Nanobody design against a Nocardia DUF4440 domain-containing protein

The target is a DUF4440 domain-containing protein from Nocardia: METQGFIDEIIDFHVAVTELFAGTAPDRAGAVDALLDRFDPEFTMITPVGGVLTKAGLRNLFQDGFGKTPDLVIDITEIVPIATTATSGLVRYAEFQRAGTDAILRRSTAYFVRAEGRVLWRHLHETFADS

The starting nanobody, numbered sequentially along its chain, is: QVQLQESGGGLVQAGGSLRLSCAASGRRLGRYNMGWFRQAPGTEREFVAAINWFLGIEYYADSVKGRFTISIDKAKNTVYLQMNSLKPEDTAVYYCAALYFLGDEVLVDYWGQGTQVTVSS

Folding the sequences together gives this model.
Amino acid sequence: METQGFIDEIIDFHVAVTELFAGTAPDRAGAVDALLDRFDPEFTMITPVGGVLTKAGLRNLFQDGFGKTPDLVIDITEIVPIATTATSGLVRYAEFQRAGTDAILRRSTAYFVRAEGRVLWRHLHETFADS
Amino acid sequence: QVQLQESGGGLVQAGGSLRLSCAASGRRLGRYNMGWFRQAPGTEREFVAAINWFLGIEYYADSVKGRFTISIDKAKNTVYLQMNSLKPEDTAVYYCAALYFLGDEVLVDYWGQGTQVTVSS
């Protein structure tokens, strides 16, 4: 049950973020806030090029990216729980992104925490995986 | 390896418009922001605008916001800079760039050769 909650969040987050970038969410400000609420206040991310983003940086990304990629498709595969407890989870997965003729494959390691019954993204590290 | 070739520079009167093009070729264009820098004589190259190739997110220097628009035509592998309400201060060599952001820094992997834009009074 605990492990499945982390797996479900990986899938559910990528559905929500696809709707945000594709512009199919009904309320821009609401969609950005809802997406950000999935993240721990101390969230950090290492991007595929080695940059560091915080939760504030994610807000800017979601605000600026709303509706910019109407044909975005994201497929999540290769989900492998690495280490889990009742309140935390380290999970890796693959993320295939396609928009028009462009495609990107990333492999990601996500660290989750549980707070007050909610699964929150605490840290994310991604690499480019396409050759 | 990414190759970038600018075109569309020239002489234009103040208040006028000009559209720059950057033809991109190479592998993994979707990993980059594509953008424009400019350099006036005696100055360093300065960031003008960039667009995330994959996500379409646009970035602008404050000095050009509202006047310049960056866009991509993915079918032609071409990035455009539409420059409106041009001022003499916009006179520079404009360089296409394939770049990424690393914290506060803008890091450029590939440059074009540059195209001259001259805005006359």
């Amino acid at each position: 049950m605990e492990t499945q909650g982390f797996i479900d969040e990986i899938i559910d987050f990528h559905v929500a973020v696809t709707e945000l970038f594709a512009g199919t969410a009904p309320d821009r400000a609401g969609a950005v806030d809802a997406l950000l609420d999935r993240f721990d206040p101390e969230f950090t991310m290492i991007t595929p090029v080695g940059g560091v983003l915080t939760k504030a940086g994610l807000r800017n990304l979601f605000q600026d990216g709303f509706g910019k990629t109407p044909d975005l498709v994201i497929d999540i595969t290769e989900i492998v729980p690495i280490a889990t407890t009742a309140t935390s989870g380290l999970v890796r997965y693959a993320e295939f992104q396609r928009a028009g003729t462009d495609a990107i494959l990333r492999r990601s390691t996500a660290y989750f925490v549980r707070a007050e019954g909610r699964v929150l993204w605490r840290h994310l590290h991604e690499t480019f995986a396409d050759s | 390896q990414v190759q970038l070739q600018e075109s569309g520079g020239g002489l234009v009167q103040a208040g006028g418009s000009l559209r720059l093009s950057c033809a991109a070729s190479g592998r993994r264009l979707g990993r980059y922001n594509m953008g424009w820098f400019r350099q006036a004589p005696g100055t360093e190259r300065e960031f003008v605008a960039a667009i995330n190739w994959f996500l379409g997110i646009e970035y602008y220097a404050d000095s050009v916001k509202g006047r310049f628009t960056i866009s991509i035509d993915k079918a032609k592998n071409t990035v455009y800079l539409q420059m409106n309400s041009l001022k003499p201060e916009d006179t520079a060599v404009y360089y296409c760039a394939a770049l990424y952001f690393l914290g506060d820094e803008v890091l450029v992997d590939y440059w074009g050769q540059g195209t001259q834009v001259t805005v006359s009074s």

The structures and binding effects described here are computed, not measured, and may be mistaken.

1. What happens when the starting nanobody, our first reference, takes R31Q in CDR1 and L55N in CDR2? Binding is predicted to weaken greatly. Q31 still rests against target F128 but lacks the arginine's salt bridge to target D130. L55 packs against target F21 and makes a backbone hydrogen bond to target T69, whereas the polar N55 only grazes target K68 and T69. Either loss could matter, and neither change is kept.

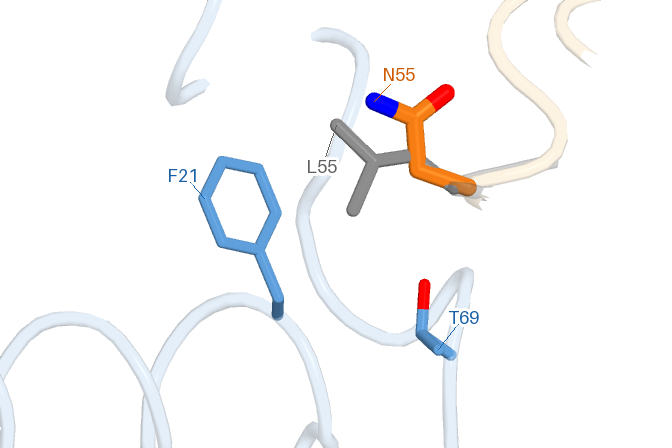
L55N is shown with target F21 and T69, with the old side chain in gray, the new one in orange and target residues in blue. Only one of the repeated predictions is pictured each time, with dashes for its possible hydrogen bonds; the text follows the consensus of the predictions, so the two can differ.

2. How does R31Y fare together with I57T in CDR2? This variant comes out far behind in the prediction. In the reference, R31 holds target F128 and D130, while I57 lies against L61, D64 and G65 on a target helix. The variant cannot be placed reliably, so its contacts are unknown, though losing both a charge and some nonpolar surface is a plausible cause.

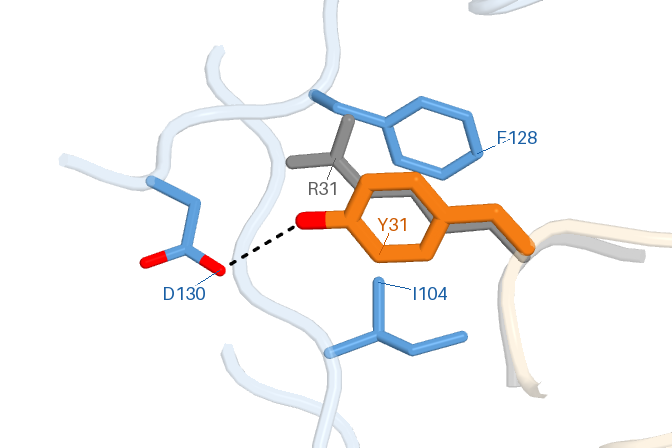
R31Y is shown with target I104, F128 and D130.

3. What do G56E and E58I do in CDR2? They are expected to reduce affinity. Position 56 only brushes target K68 as either glycine or glutamate. E58 forms a salt bridge with that lysine, while I58 has no lasting contact. Binder W53 gains packing against target D102, but the acid at 56 does not appear to substitute for the one at 58.

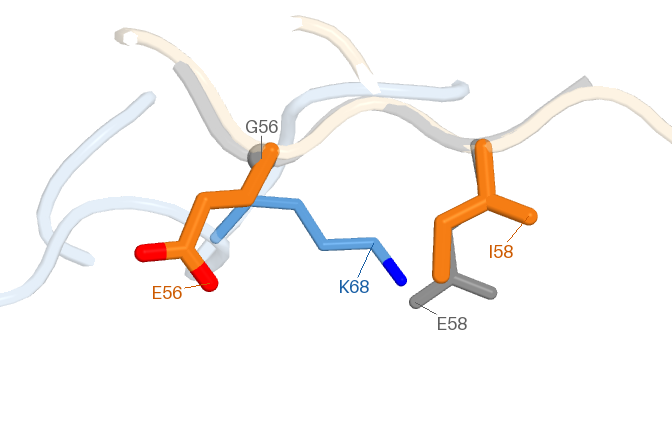
G56E and E58I are shown with target K68.

4. What follows from adding two positive charges, L55K in CDR2 and L107R in CDR3? The predicted effect is negative. K55 keeps the contacts with target F21 and T69 and adds a hydrogen bond to target Q97, but it also sits near the positive charge of target R106. Position 107 makes no stable contact before or after, so repulsion at 55 is the likelier explanation, although the pair does not isolate it.

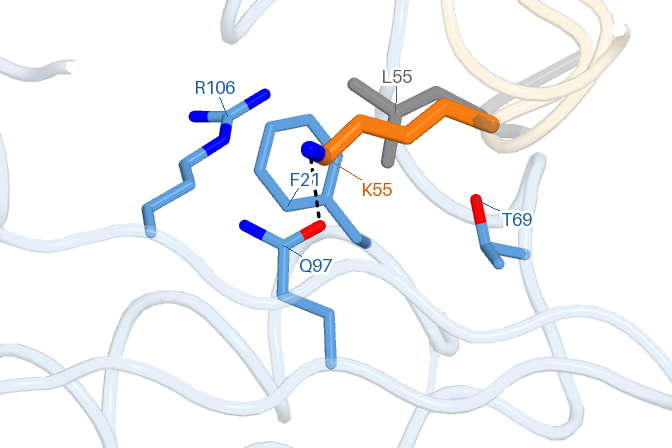
L55K is shown with target F21, T69, Q97 and R106.

5. What if R31L is combined with F101V in CDR3? A large drop in affinity is expected. Leucine cannot reproduce the salt bridge from R31 to target D130, and the original F101 only skims target V49. That casts suspicion on position 31, but the variant has no dependable modelled position in which to check the idea.

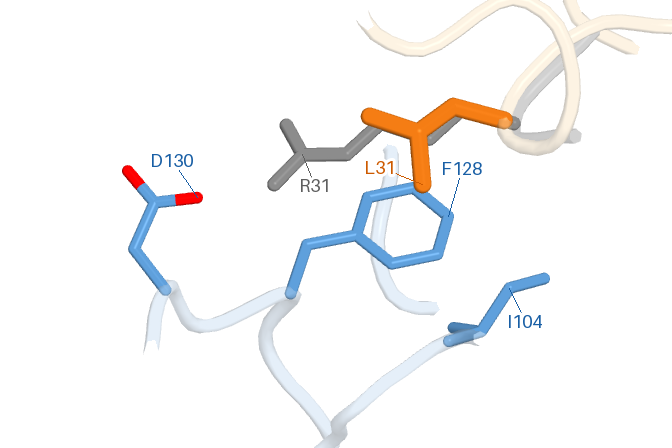
R31L is shown with target I104, F128 and D130.

6. What does I57H do by itself? It is predicted to weaken binding sharply. The isoleucine fits against target L61, D64 and G65, whereas the histidine variant has no convincing placement. A flat, polar ring may suit this stretch of helix less well than a branched hydrocarbon.

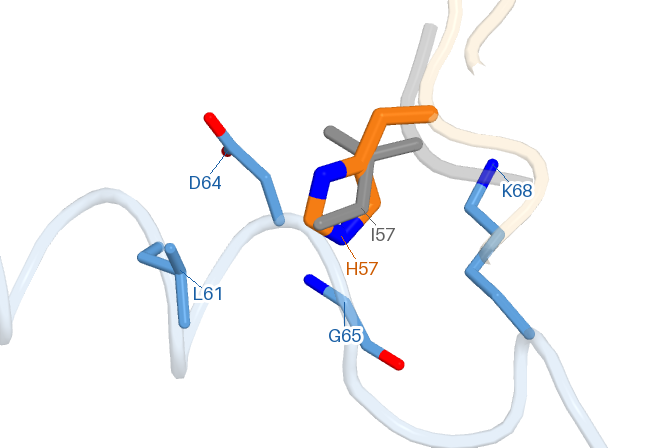
I57H is shown with target L61, D64, G65 and K68.

7. How does the design respond to F54D in CDR2? The predicted effect is strongly negative. F54 nestles among target L72, Q97, R98, A99, D102 and I104. The variant's binding geometry is uncertain, but aspartate would probably leave much of that space empty and bring a negative charge close to target D102.

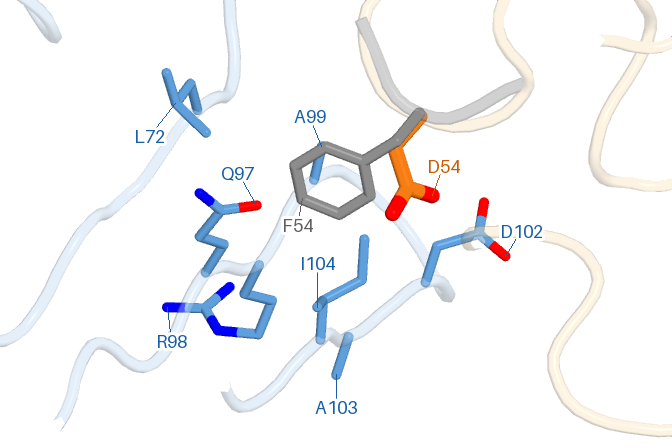
F54D, laid onto the earlier design's pose, is shown with target L72, Q97, R98, A99, D102, A103 and I104.

8. What difference does G30A make in CDR1? It is expected to enhance affinity. Glycine hardly reaches target I104, while alanine packs against both I104 and D102 of the target. The added methyl group seems to fill a small gap, and it may also steady the loop. This variant becomes the reference.

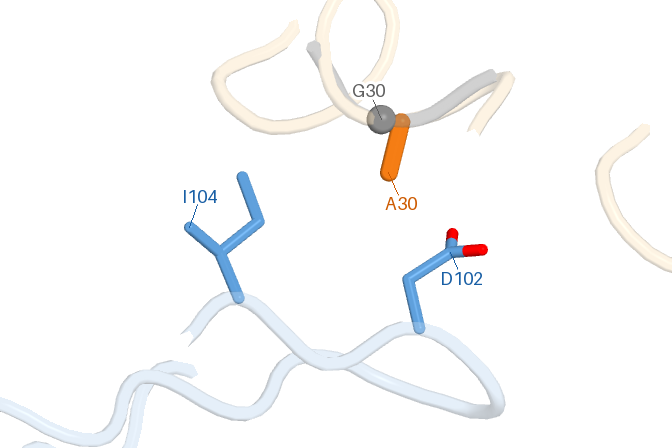
G30A is shown with target D102 and I104.

9. With A30 in place, what is the effect of E58D and L107R? The pair comes out ahead in the prediction. In the current reference, E58 only grazes target K68, but the shorter D58 forms a salt bridge with it. Position 107 still has no steady partner. Elsewhere, binder I57 gains packing against target K68, and binder framework residue K74 gains packing against target D102 and a hydrogen bond to the backbone of target A99. Binder L102 loses contact with target G50. A better-placed acid is a reasonable explanation, though neither change is tested alone. Both join G30A in the new reference.

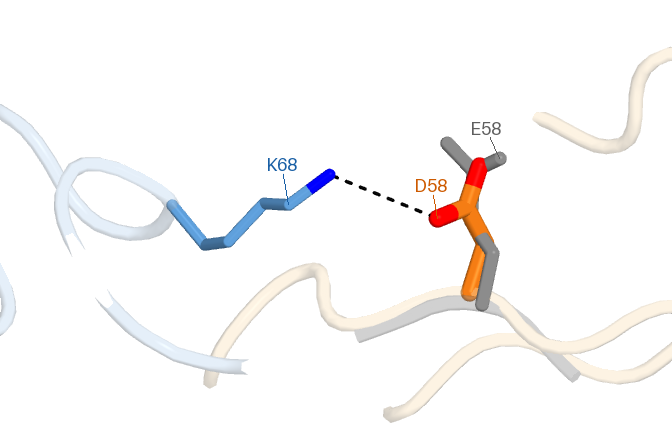
E58D is shown with target K68.

10. What happens when L55A shrinks one CDR2 residue and G56W enlarges its neighbor? Binding is predicted to become much weaker. Alanine has little side chain to offer target F21, where L55 packs, and tryptophan adds bulk where glycine just brushes target K68. Lost packing or a distorted loop could be responsible, but the variant cannot be positioned well enough to tell.

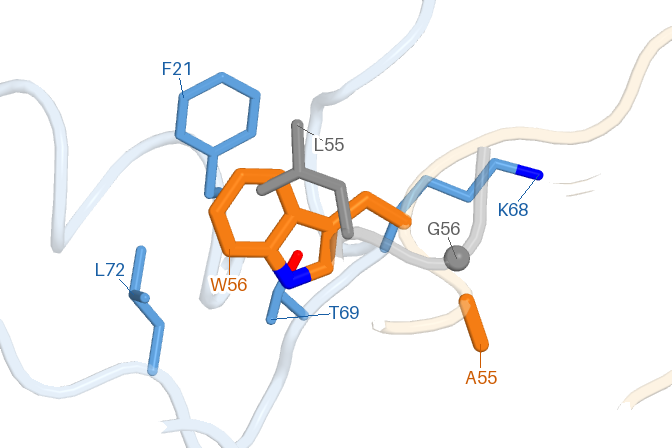
G56W and L55A, laid onto the earlier design's pose, are shown with target F21, K68, T69 and L72.

11. How do R31M and L55F compare with the reference? They come out behind in the prediction. M31 retains packing against target F128 but loses the salt bridge to target D130 and the hydrogen bond to its backbone. F55 preserves the contacts with target F21 and T69 and also reaches target L72. Binder R28 picks up a salt bridge to target D130, and binder L102 regains target G50. These gains apparently fail to cover the losses, which also include binder I57 packing against target K68 and the bond from binder K74 to target A99.

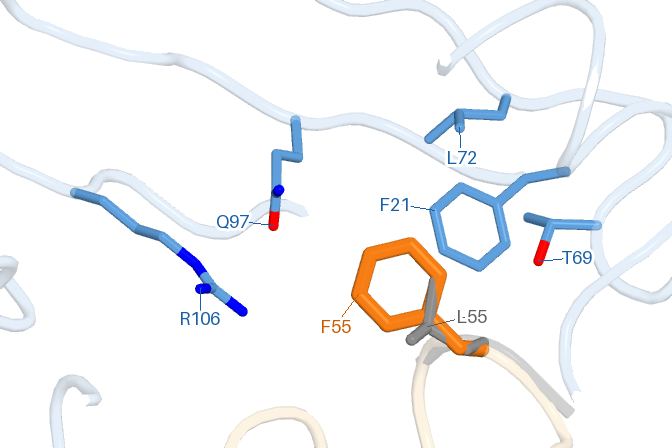
L55F is shown with target F21, T69, L72, Q97 and R106.

12. What about R31Y alongside I57L? This pair is expected to reduce affinity. Y31 lies against target I104 and F128 but gives up target D130, which binder R28 takes as a salt-bridge partner. L57 keeps target D64 and G65 but no longer meets target K68, and binder D58 loses its bridge to that lysine too. Either site could account for the result.

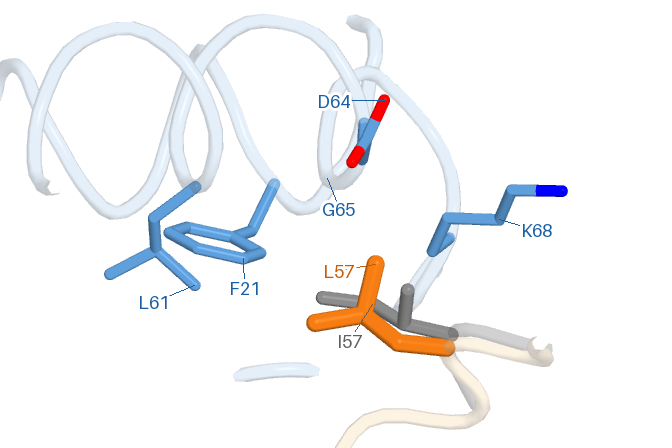
I57L is shown with target F21, L61, D64, G65 and K68.

13. What comes of trimming two side chains, with R31S in CDR1 and Y59A in CDR2? The predicted effect is large and negative. S31 contacts target F128 but not D130, and A59 loses the tyrosine's glancing contact with target D64. Binder I57 and D58 also lose their interactions with target K68, and the bond from binder K74 to target A99 disappears. This pair alone cannot show which change matters more.

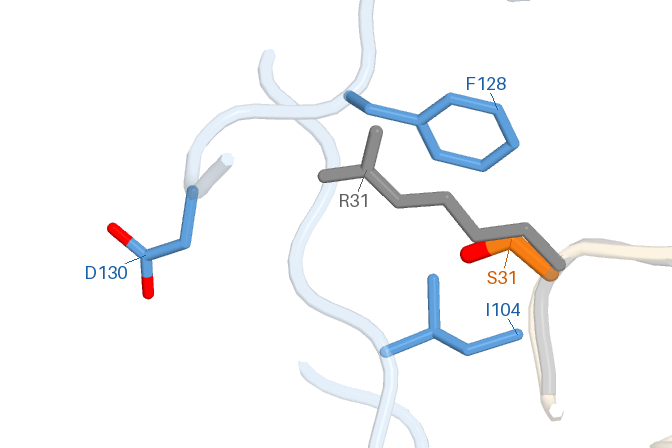
R31S is shown with target I104, F128 and D130.

14. What does R31S do with Y59 left in place? It too falls far behind in the prediction, so the serine is enough for a large effect. Packing against target F128 survives, but both links to target D130 are gone. Binder Y100 gains contact with target F128, while binder A30, I57 and K74 lose their links to target I104, K68 and A99, respectively. The arginine probably acts as an anchor that helps seat other parts of the interface.

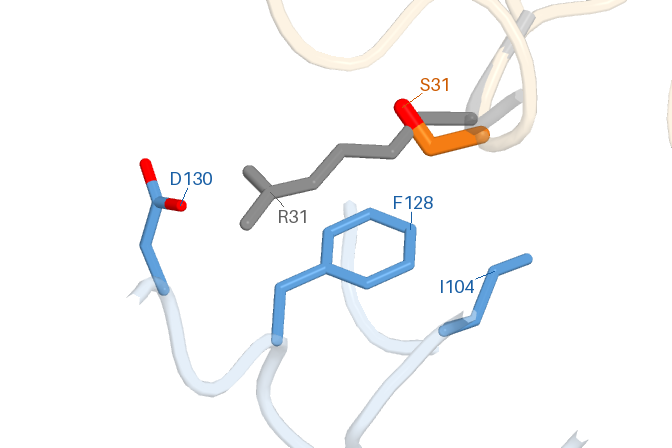
R31S alone is shown with target I104, F128 and D130.

15. How does D58L, which removes a charge from CDR2, affect the design? It is predicted to weaken binding. The salt bridge to target K68 disappears, and leucine finds no steady contact in its place. Binder R27 and R28 gain contacts with target S131, but binder I57 loses target K68, and binder K74 loses its bond to target A99 and its packing against target D102. As with E58I, the result suggests that an acid is useful here.

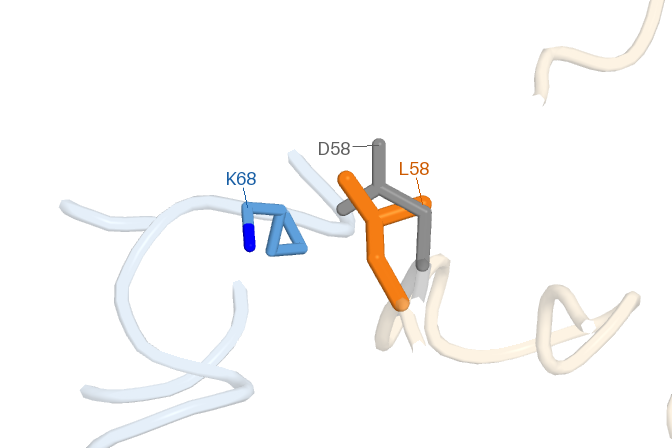
D58L is shown with target K68.

16. What happens when I57K puts a positive charge beside the target helix? Affinity is expected to fall steeply. K57 packs against target D64 and forms a salt bridge with it, but gives up the isoleucine's packing against target G65 and K68. The bridge from binder D58 to target K68 and the bond from binder K74 to target A99 are lost as well. The new ion pair seems a poor trade for the interactions it displaces.

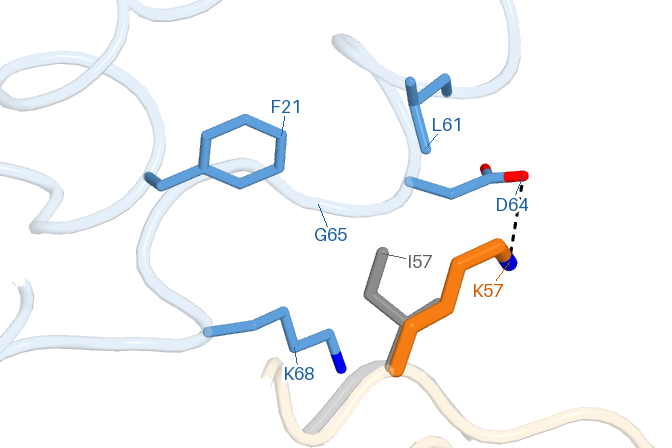
I57K is shown with target F21, L61, D64, G65 and K68.

17. What is the effect of R28F in CDR1 with F54W in CDR2? The variant comes out far behind in the prediction. Position 28 has only glancing contact before and after. W54 keeps all the phenylalanine's partners, adds target A103, and forms hydrogen bonds with target T69 and Q97. Meanwhile, binder I57 loses target K68, and binder K74 loses its bond to target A99 and its packing against target D102. The larger ring may shift the nanobody, but the contacts do not readily explain so large an effect.

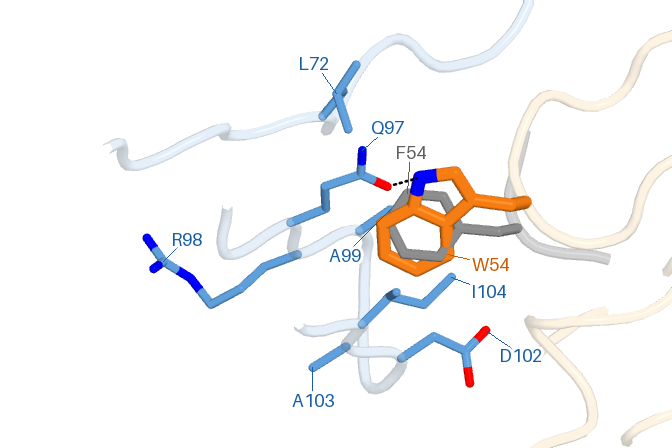
F54W is shown with target L72, Q97, R98, A99, D102, A103 and I104.

The best design overall is variant 9, which carries G30A, E58D and L107R. It comes out far ahead of the starting nanobody in the prediction, and its interface is modelled with confidence. Its sequence is: QVQLQESGGGLVQAGGSLRLSCAASGRRLARYNMGWFRQAPGTEREFVAAINWFLGIDYYADSVKGRFTISIDKAKNTVYLQMNSLKPEDTAVYYCAALYFLGDEVRVDYWGQGTQVTVSS

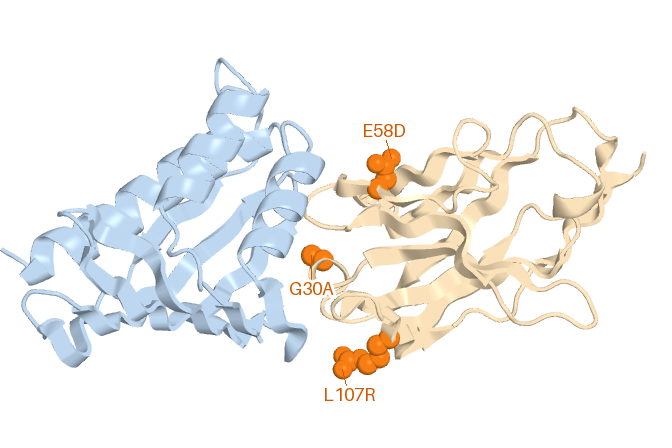
The whole final complex is shown with the target in pale blue, the binder in pale orange and the side chains from G30A, E58D and L107R as orange spheres.

Against this target, the predictions favor an interface carried mainly by the binder's CDR1 and CDR2. In CDR1, they favor alanine over glycine at 30, against target D102 and I104, and arginine at 31, which can both lie against target F128 and pair with target D130. Every variant that replaces R31 comes out behind, although only serine is tested alone.

In CDR2, the favored set is phenylalanine at 54 among target L72 and the residues around A99, leucine at 55 against target F21, isoleucine at 57 along the helix at target D64 and G65, and an acid at 58 facing target K68. The case for leucine at 55, and for aspartate over glutamate at 58, rests on paired changes. Binder W53 and K74 add support at target D102, as do binder Y100 and L102 at target V49, while binder R107 has no demonstrated role.

The predictions argue against removing the charge at binder positions 31 or 58, placing aspartate at 54, or placing histidine or lysine at 57. Less firmly, they discourage small or polar residues at 55, especially a positive one near target R106. They favor keeping the binder's hold on target D130 and K68 over trading it for new contacts elsewhere.